Designing a small binder for a Patescibacteria transporter

Let's begin with the surface we are covering: two helices, a short loop and the C-terminal tail, where hydrophobic side chains lie beside charged ones. It belongs to our target, a transporter from the Patescibacteria group, possibly just one domain of that protein. All the structures and outcomes here come from a structural model, so they are plausible predictions that no experiment has checked.

The target sequence: MTGQTNLFEVLKSLQVSCDGVEYGFASVKEYQSNSDDRILGTFKENEGLTIIASKEYFETNNIQYEGPYAKLTIEVHTSLELVGLTAVLARKLADNQISANVVAGYYHDHIFVQYAVRQKAVEAIENLKEVQIK

The starting binder, 76 residues long: VNELSMDLENAVFFLIEEGDGAIFAEADKILHIITVTDLNTGEVRVYPLANTDSFTDEERLDYFAQSALDIFYALQ

Predicted complex (target, then binder):
Amino acid sequence: MTGQTNLFEVLKSLQVSCDGVEYGFASVKEYQSNSDDRILGTFKENEGLTIIASKEYFETNNIQYEGPYAKLTIEVHTSLELVGLTAVLARKLADNQISANVVAGYYHDHIFVQYAVRQKAVEAIENLKEVQIK
Amino acid sequence: VNELSMDLENAVFFLIEEGDGAIFAEADKILHIITVTDLNTGEVRVYPLANTDSFTDEERLDYFAQSALDIFYALQ
């Protein structure tokens, strides 16, 4: 049994959490500080710096953002080597009419979905545990 | 050969391995394609599939499984 068969076993045992925080995505031309705890991360693009942060951060700093999003965390440690996890998760969410933005952290995959559908998204991912592996 | 599948609403996923060879595959029920990732090289290939809209679920799964297996052996 190789590490390749671990994907379906991981899917059968996965746990999904949602912290209930409203998040947003923004792009800024200049960014002066990286120390605010409400910022989850940044990503440089040719058009500007993408910021992922809580809604509270953006509103407090008067930054226009897209959102609100919920952040779903896949609680199993997801090795960057584990091929196929994102594909299965994204397919399941798409089949449920849920647009997903996946951010692969070092330890966990995180999935951003529109805040209003966070419960539907959790249920869809949890339903993967009920799919028979043949 | 070790072949596992997970049959979802609009796609079937396969993990296939034998000896040193291994693939991950996604057969799309709507777009009628199968996308195959060679797990040793990371190379991704896309192949056409027949339209299976008239198939029973069992017939479709069997067709997809055989297609993935044929591709696996062709890549060896």

The binder meets this surface mainly with three strands. The first runs along the target's tail, from V131 to K134. The second and third face the hydrophobic patch around target L7, F8, A87 and V88, along with the charged R91, and a binder loop reaches target D95. We compare each design with the parent sequence, meaning the strongest one found up to that point.

1. We start with L61W, in the binder's helix, and the modelled interface improves. Leucine and tryptophan both rest against target K134, but the ring may offer the long lysine side chain a broader surface. Binder S5 gains a hydrogen bond to the K134 backbone, while binder M6 loses target I133 and binder E9 loses its salt bridge to target K92. W61 joins the parent sequence.

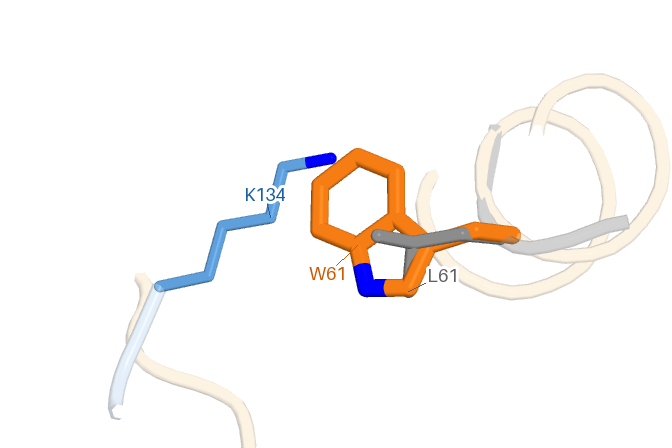
L61W beside target K134, with the old side chain in gray, the new one in orange and the target in blue, as in all the close-ups. Throughout, dashed lines are the polar contacts of just the one model drawn; the discussion ignores those that don't recur across predictions.

2. Next comes L15S/D28W/L39M/W61T, and the predicted effect is strongly negative. The model cannot place this binder reliably, so we have only the old contacts to reason from. Binder L15 touched target F8, D28 formed a salt bridge with target R91, L39 met target V83, and W61 covered target K134. Losing a charge pair and shrinking two hydrophobic side chains could all contribute.

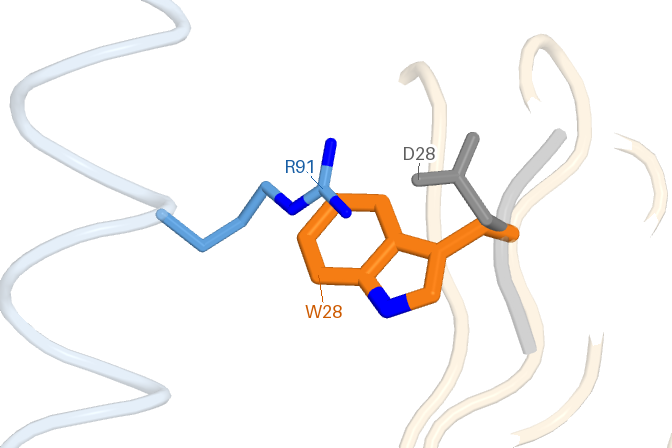
D28W near target R91, with the variant overlaid on the parent's pose.

3. With F24W, in the third strand, the modelled interface deteriorates. The phenylalanine sits against target L7, V83, G84 and A87. Tryptophan trades A87 for V88, and binder F13 loses target F8, although binder M6 regains target I133. The larger ring probably disturbs the way neighbouring side chains share this patch.

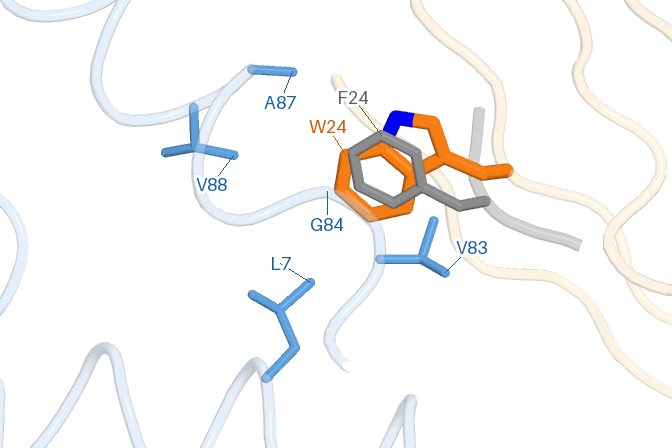
F24W among target L7, V83, G84, A87 and V88.

4. For L8F/F13W/E17D/E26R, the predicted effect is again strongly negative, and the binder's position becomes uncertain. Two central side chains grow: binder L8, which met target L128 and V131, and binder F13, which met target F8, A87, V88 and R91. E26R turns a salt-bridge partner of target R91 into a like charge, while binder E17 only grazed target T5. Crowding and repulsion are both plausible, but we cannot separate them.

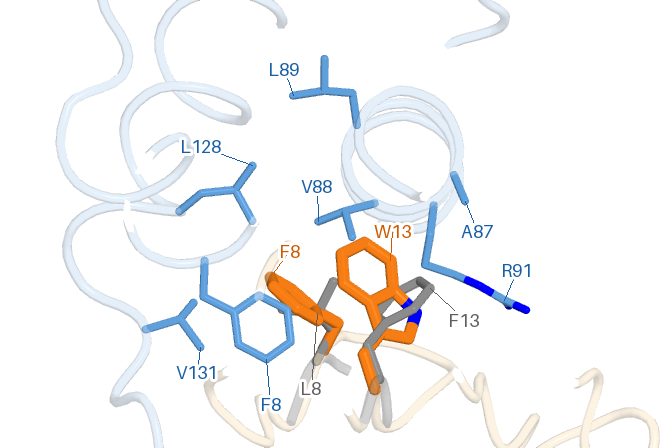
L8F and F13W overlaid on the parent's pose, near target F8, V88, R91, L128 and V131.

5. F55W leaves the modelled interface essentially unchanged. Neither ring makes lasting contact with the target from this binder loop, so the extra bulk has nothing to engage. The parent sequence stays as it is.

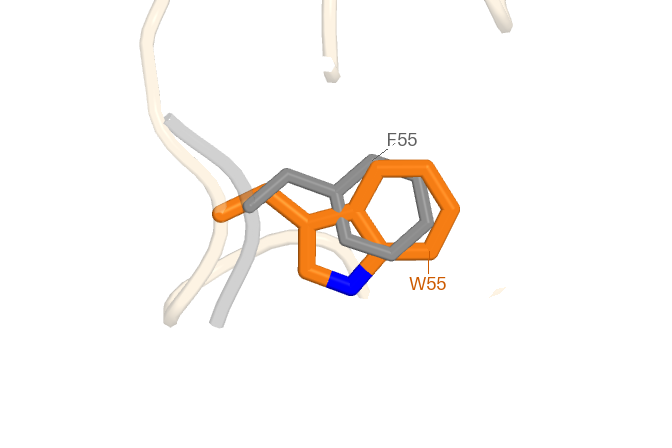
F55W, with no target residue close enough to draw.

6. Now take L4G/D7S/D28N/L39Y. The modelled interface deteriorates sharply, leaving no dependable binding arrangement. Glycine removes the side chain that lay against target F8 and I133, and may loosen the first strand. Asparagine removes a charge that paired with target R91, and tyrosine adds bulk where leucine met target V83. Binder D7 had only brushed target V131. No single substitution can be blamed.

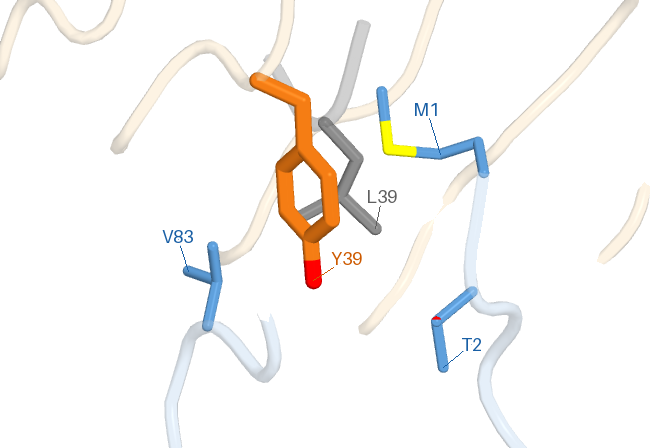
L39Y with target M1, T2 and V83.

7. L4Q has a neutral predicted effect. Glutamine reaches target F8 and I133 from the first strand just as leucine does, presumably using the nonpolar stem of its side chain. We keep the parent sequence.

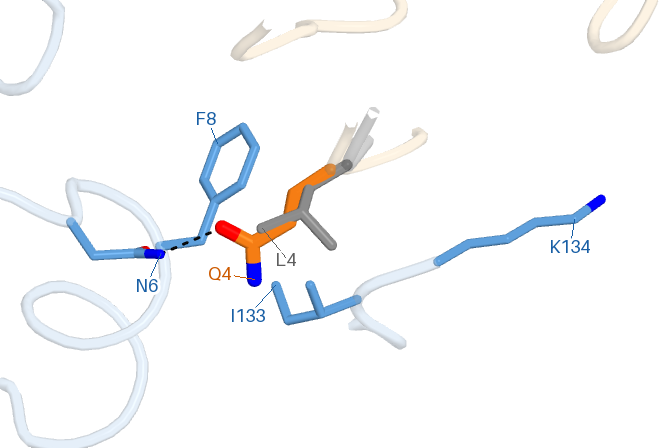
L4Q with target N6, F8, I133 and K134.

8. When we combine L4Q/D7E/I16V/F55W, the modelled interface improves. Binder Q4 keeps target F8 and I133, E7 still just brushes target V131, and V16 and W55 have no lasting target contact. The visible change is at binder L8, which leaves target L128 and gains R91 and K92. Since L4Q and F55W were each neutral alone, the gain may come from D7E, I16V or the combination. All four pass into the parent sequence.

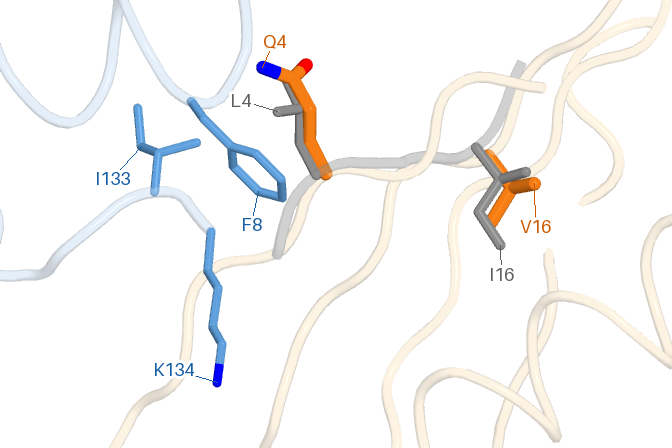
L4Q and I16V, shown with target F8, I133 and K134.

9. W61Y makes no appreciable difference to the modelled interface. Tyrosine also lies against target K134, which suggests that either aromatic ring suits this spot. The extra hydrogen bond from binder S5 to the K134 backbone disappears, so that bond seems dispensable. W61 stays.

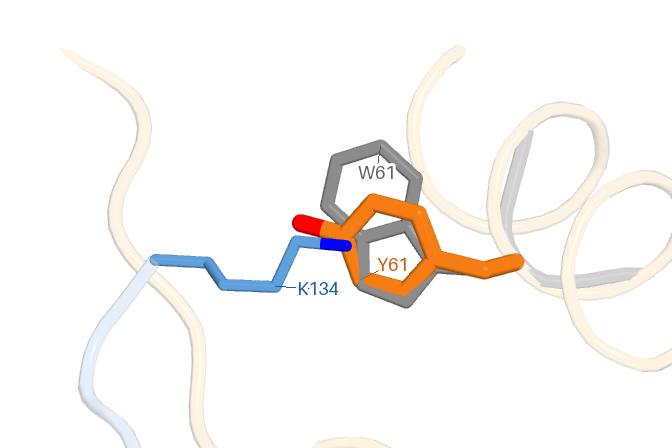
W61Y beside target K134.

10. For E3I, in the first strand, the predicted effect is positive. Both side chains make only glancing contact with target K134, so the contacts do not explain the gain. Isoleucine favors strand conformations and might steady this segment, though that is conjecture. I3 enters the parent sequence.

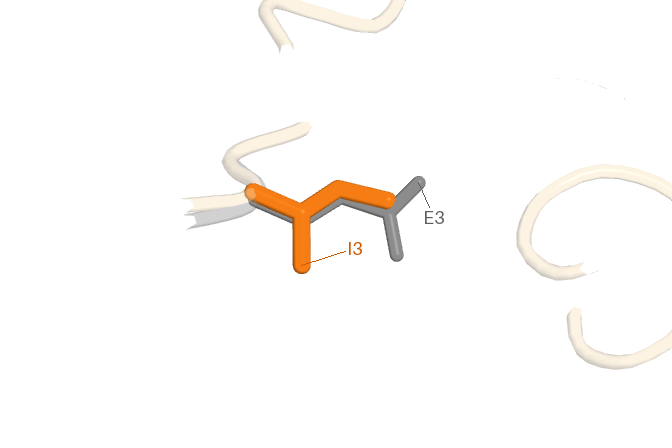
E3I, with no target residue within drawing range.

11. We move to L8W, and the modelled interface deteriorates severely. The binder's leucine fits among target V131, R91 and K92, whose long side chains have nonpolar stems. With tryptophan, the model finds no convincing placement for the binder. The likely reason is that the double ring is too large for this space.

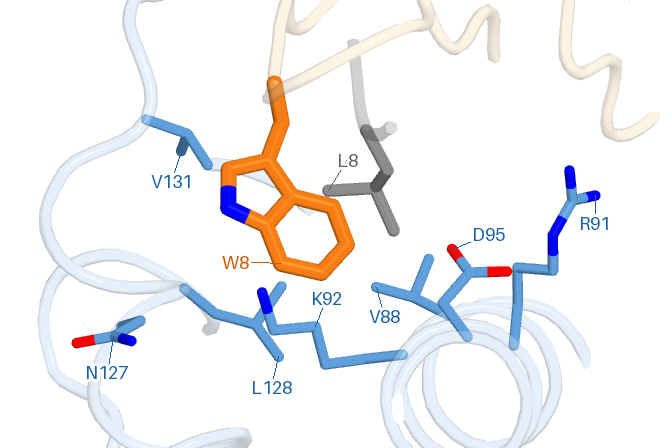
L8W among target V88, R91, K92, D95, L128 and V131.

12. The predicted effect of Q4L/E7R/F13L/L15A is strongly negative, and the docking becomes unreliable. Leucine at binder position 4 was acceptable earlier, and E7R reverses a charge at the margin, near target V131 and Q132. F13L and L15A both shrink side chains that touch target F8, and L15 by now also reaches target L7. Thinning this hydrophobic core is a reasonable suspect, though the design does not isolate it.

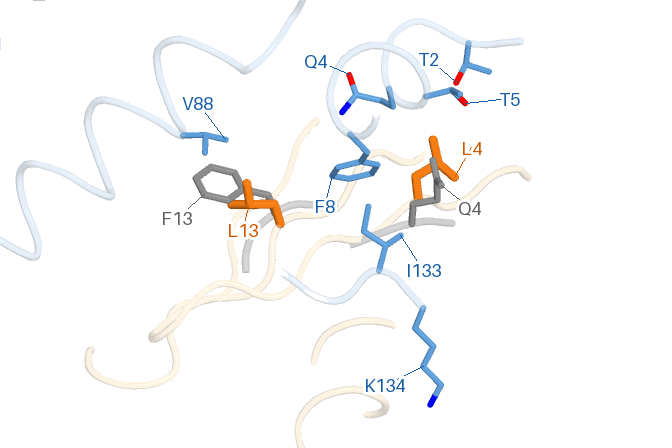
Q4L and F13L, with nearby target residues including F8, V88 and I133.

13. With S5M/M6L/L39M/A74R, the modelled interface deteriorates greatly. Binder M5 keeps the backbone pairing with target K134 but loses serine's additional hydrogen bond. Binder L6 holds target F8 and V131 without reaching L11 and K12 as methionine did. Binder M39 keeps target V83 but loses target Q4, and position 74 stays clear of the interface. Binder F13 also loses target F8, and W61 loses K134, so the damage appears widely spread.

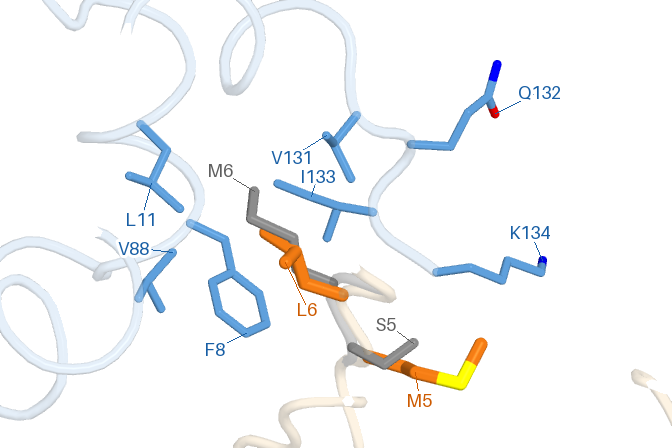
M6L and S5M with target F8, L11 and the tail from V131 to K134.

14. E9I, in the binder's loop, has a strongly negative predicted effect. This is surprising, because glutamate puts a negative charge close to target D95. Isoleucine removes that charge, stays in contact and adds a backbone hydrogen bond to D95. The contacts do not account for the result; perhaps a branched hydrophobic residue suits this loop poorly.

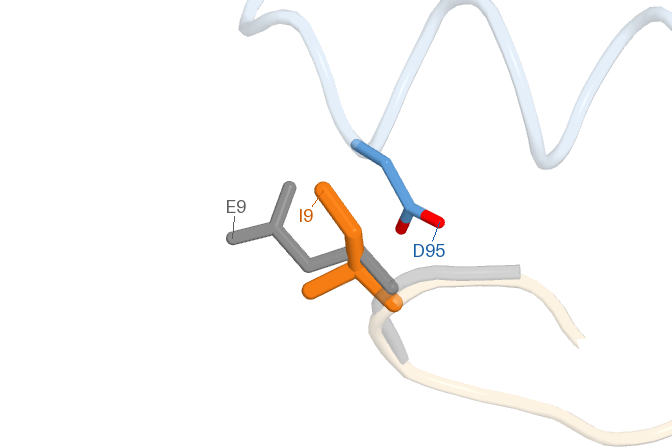
E9I beside target D95.

15. We return to the first strand with L8V, and the modelled interface deteriorates badly. Valine keeps target K92 but exchanges R91 and V131 for V88 and L128. Binder E9 gains a salt bridge to target K92 and a hydrogen bond to target N96, yet these do not compensate. Taken with L8W, this suggests a site that needs leucine's particular size and shape.

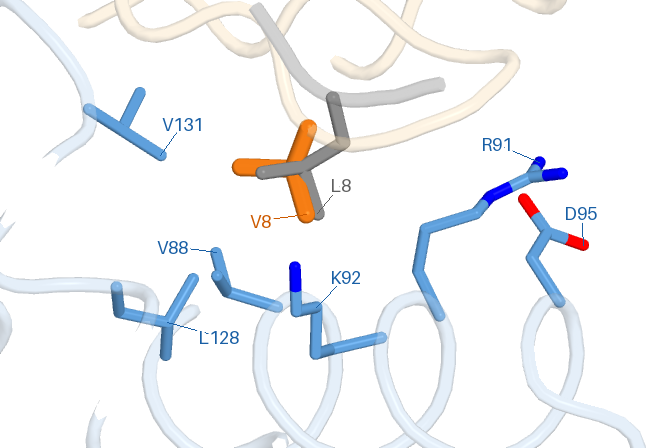
L8V among target V88, R91, K92, L128 and V131.

16. For E7I, the predicted effect is negative. Glutamate only skims target V131 and Q132, whereas isoleucine contacts Q132 and K134 and forms a backbone hydrogen bond with Q132. Meanwhile, binder Q4 loses target I133, and binder M6 trades target K12 for I133. The strand may be shifting toward the tail at a cost to its overall fit.

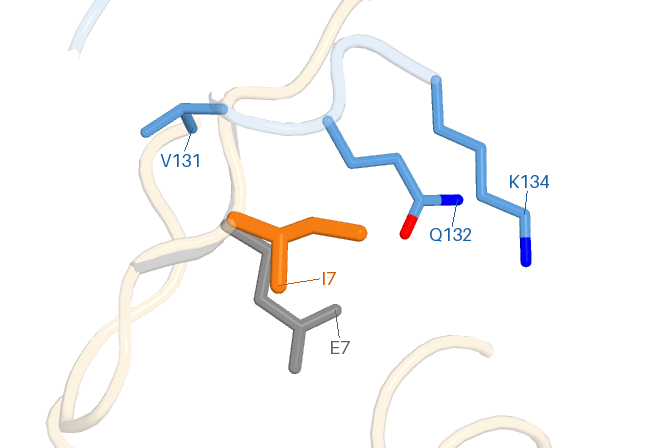
E7I with target V131, Q132 and K134.

17. N10H causes the modelled interface to deteriorate. In this binder loop, asparagine nestles against target D95 and hydrogen-bonds to it through both backbone and side chain. Histidine retains a hydrogen bond but loses the backbone interaction and the close packing, probably because its ring fits the loop less well.

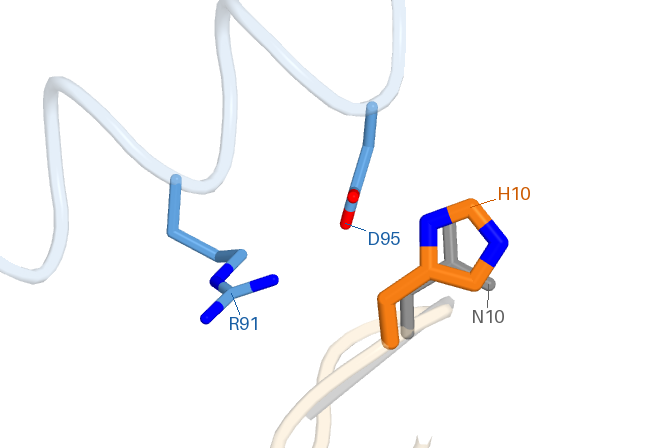
N10H near target R91 and D95.

18. At the same position, N10L has a strongly negative predicted effect. Leucine touches target D95 but makes no hydrogen bond to it. The order of asparagine, then histidine, then leucine follows the loss of hydrogen bonding, which suggests that this carboxylate needs a polar partner.

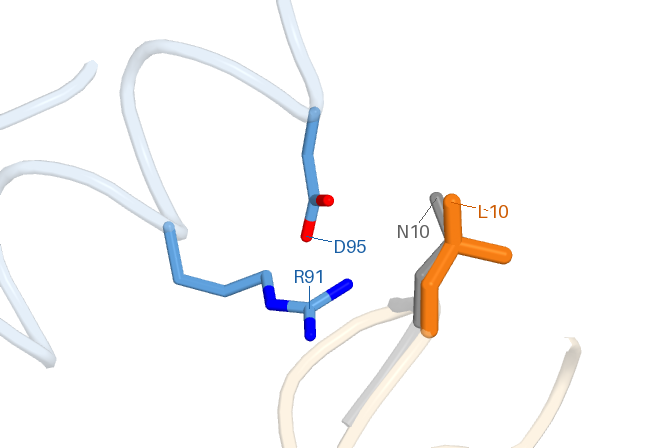
N10L near target R91 and D95.

The best sequence overall is therefore design 10, which carries E3I/L4Q/D7E/I16V/F55W/L61W. Its modelled interface is greatly improved over the start, and the model places it with confidence.

The final sequence: VNIQSMELENAVFFLVEEGDGAIFAEADKILHIITVTDLNTGEVRVYPLANTDSWTDEERWDYFAQSALDIFYALQ

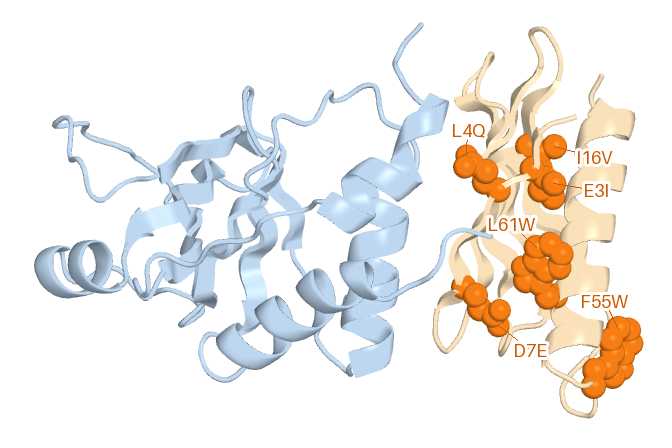
The final complex, with the target in pale blue, the binder in pale orange and the side chains that differ from the start as orange spheres.

So what does this target want? The predictions favor a hydrophobic core of binder M6, F13, L15 and F24 over the patch around target L7, F8, A87 and V88. They favor leucine at binder position 8, among target R91, K92 and V131, and asparagine at position 10, hydrogen-bonded to target D95. Acidic residues at binder positions 26 and 28 complement target R91, although the evidence for them, as for M6, F13 and L15, comes only from combined substitutions.

Along the target's tail, the predictions favor backbone pairing between binder S5 and target K134, with tryptophan or tyrosine at binder position 61 against that lysine. Binder position 3 does better with isoleucine than glutamate, and position 4 accepts leucine or glutamine. The changes to avoid, according to the model, are tryptophan or valine at binder position 8, tryptophan at 24, isoleucine in place of the glutamates at 7 and 9, and anything at 10 that gives up hydrogen bonding to target D95.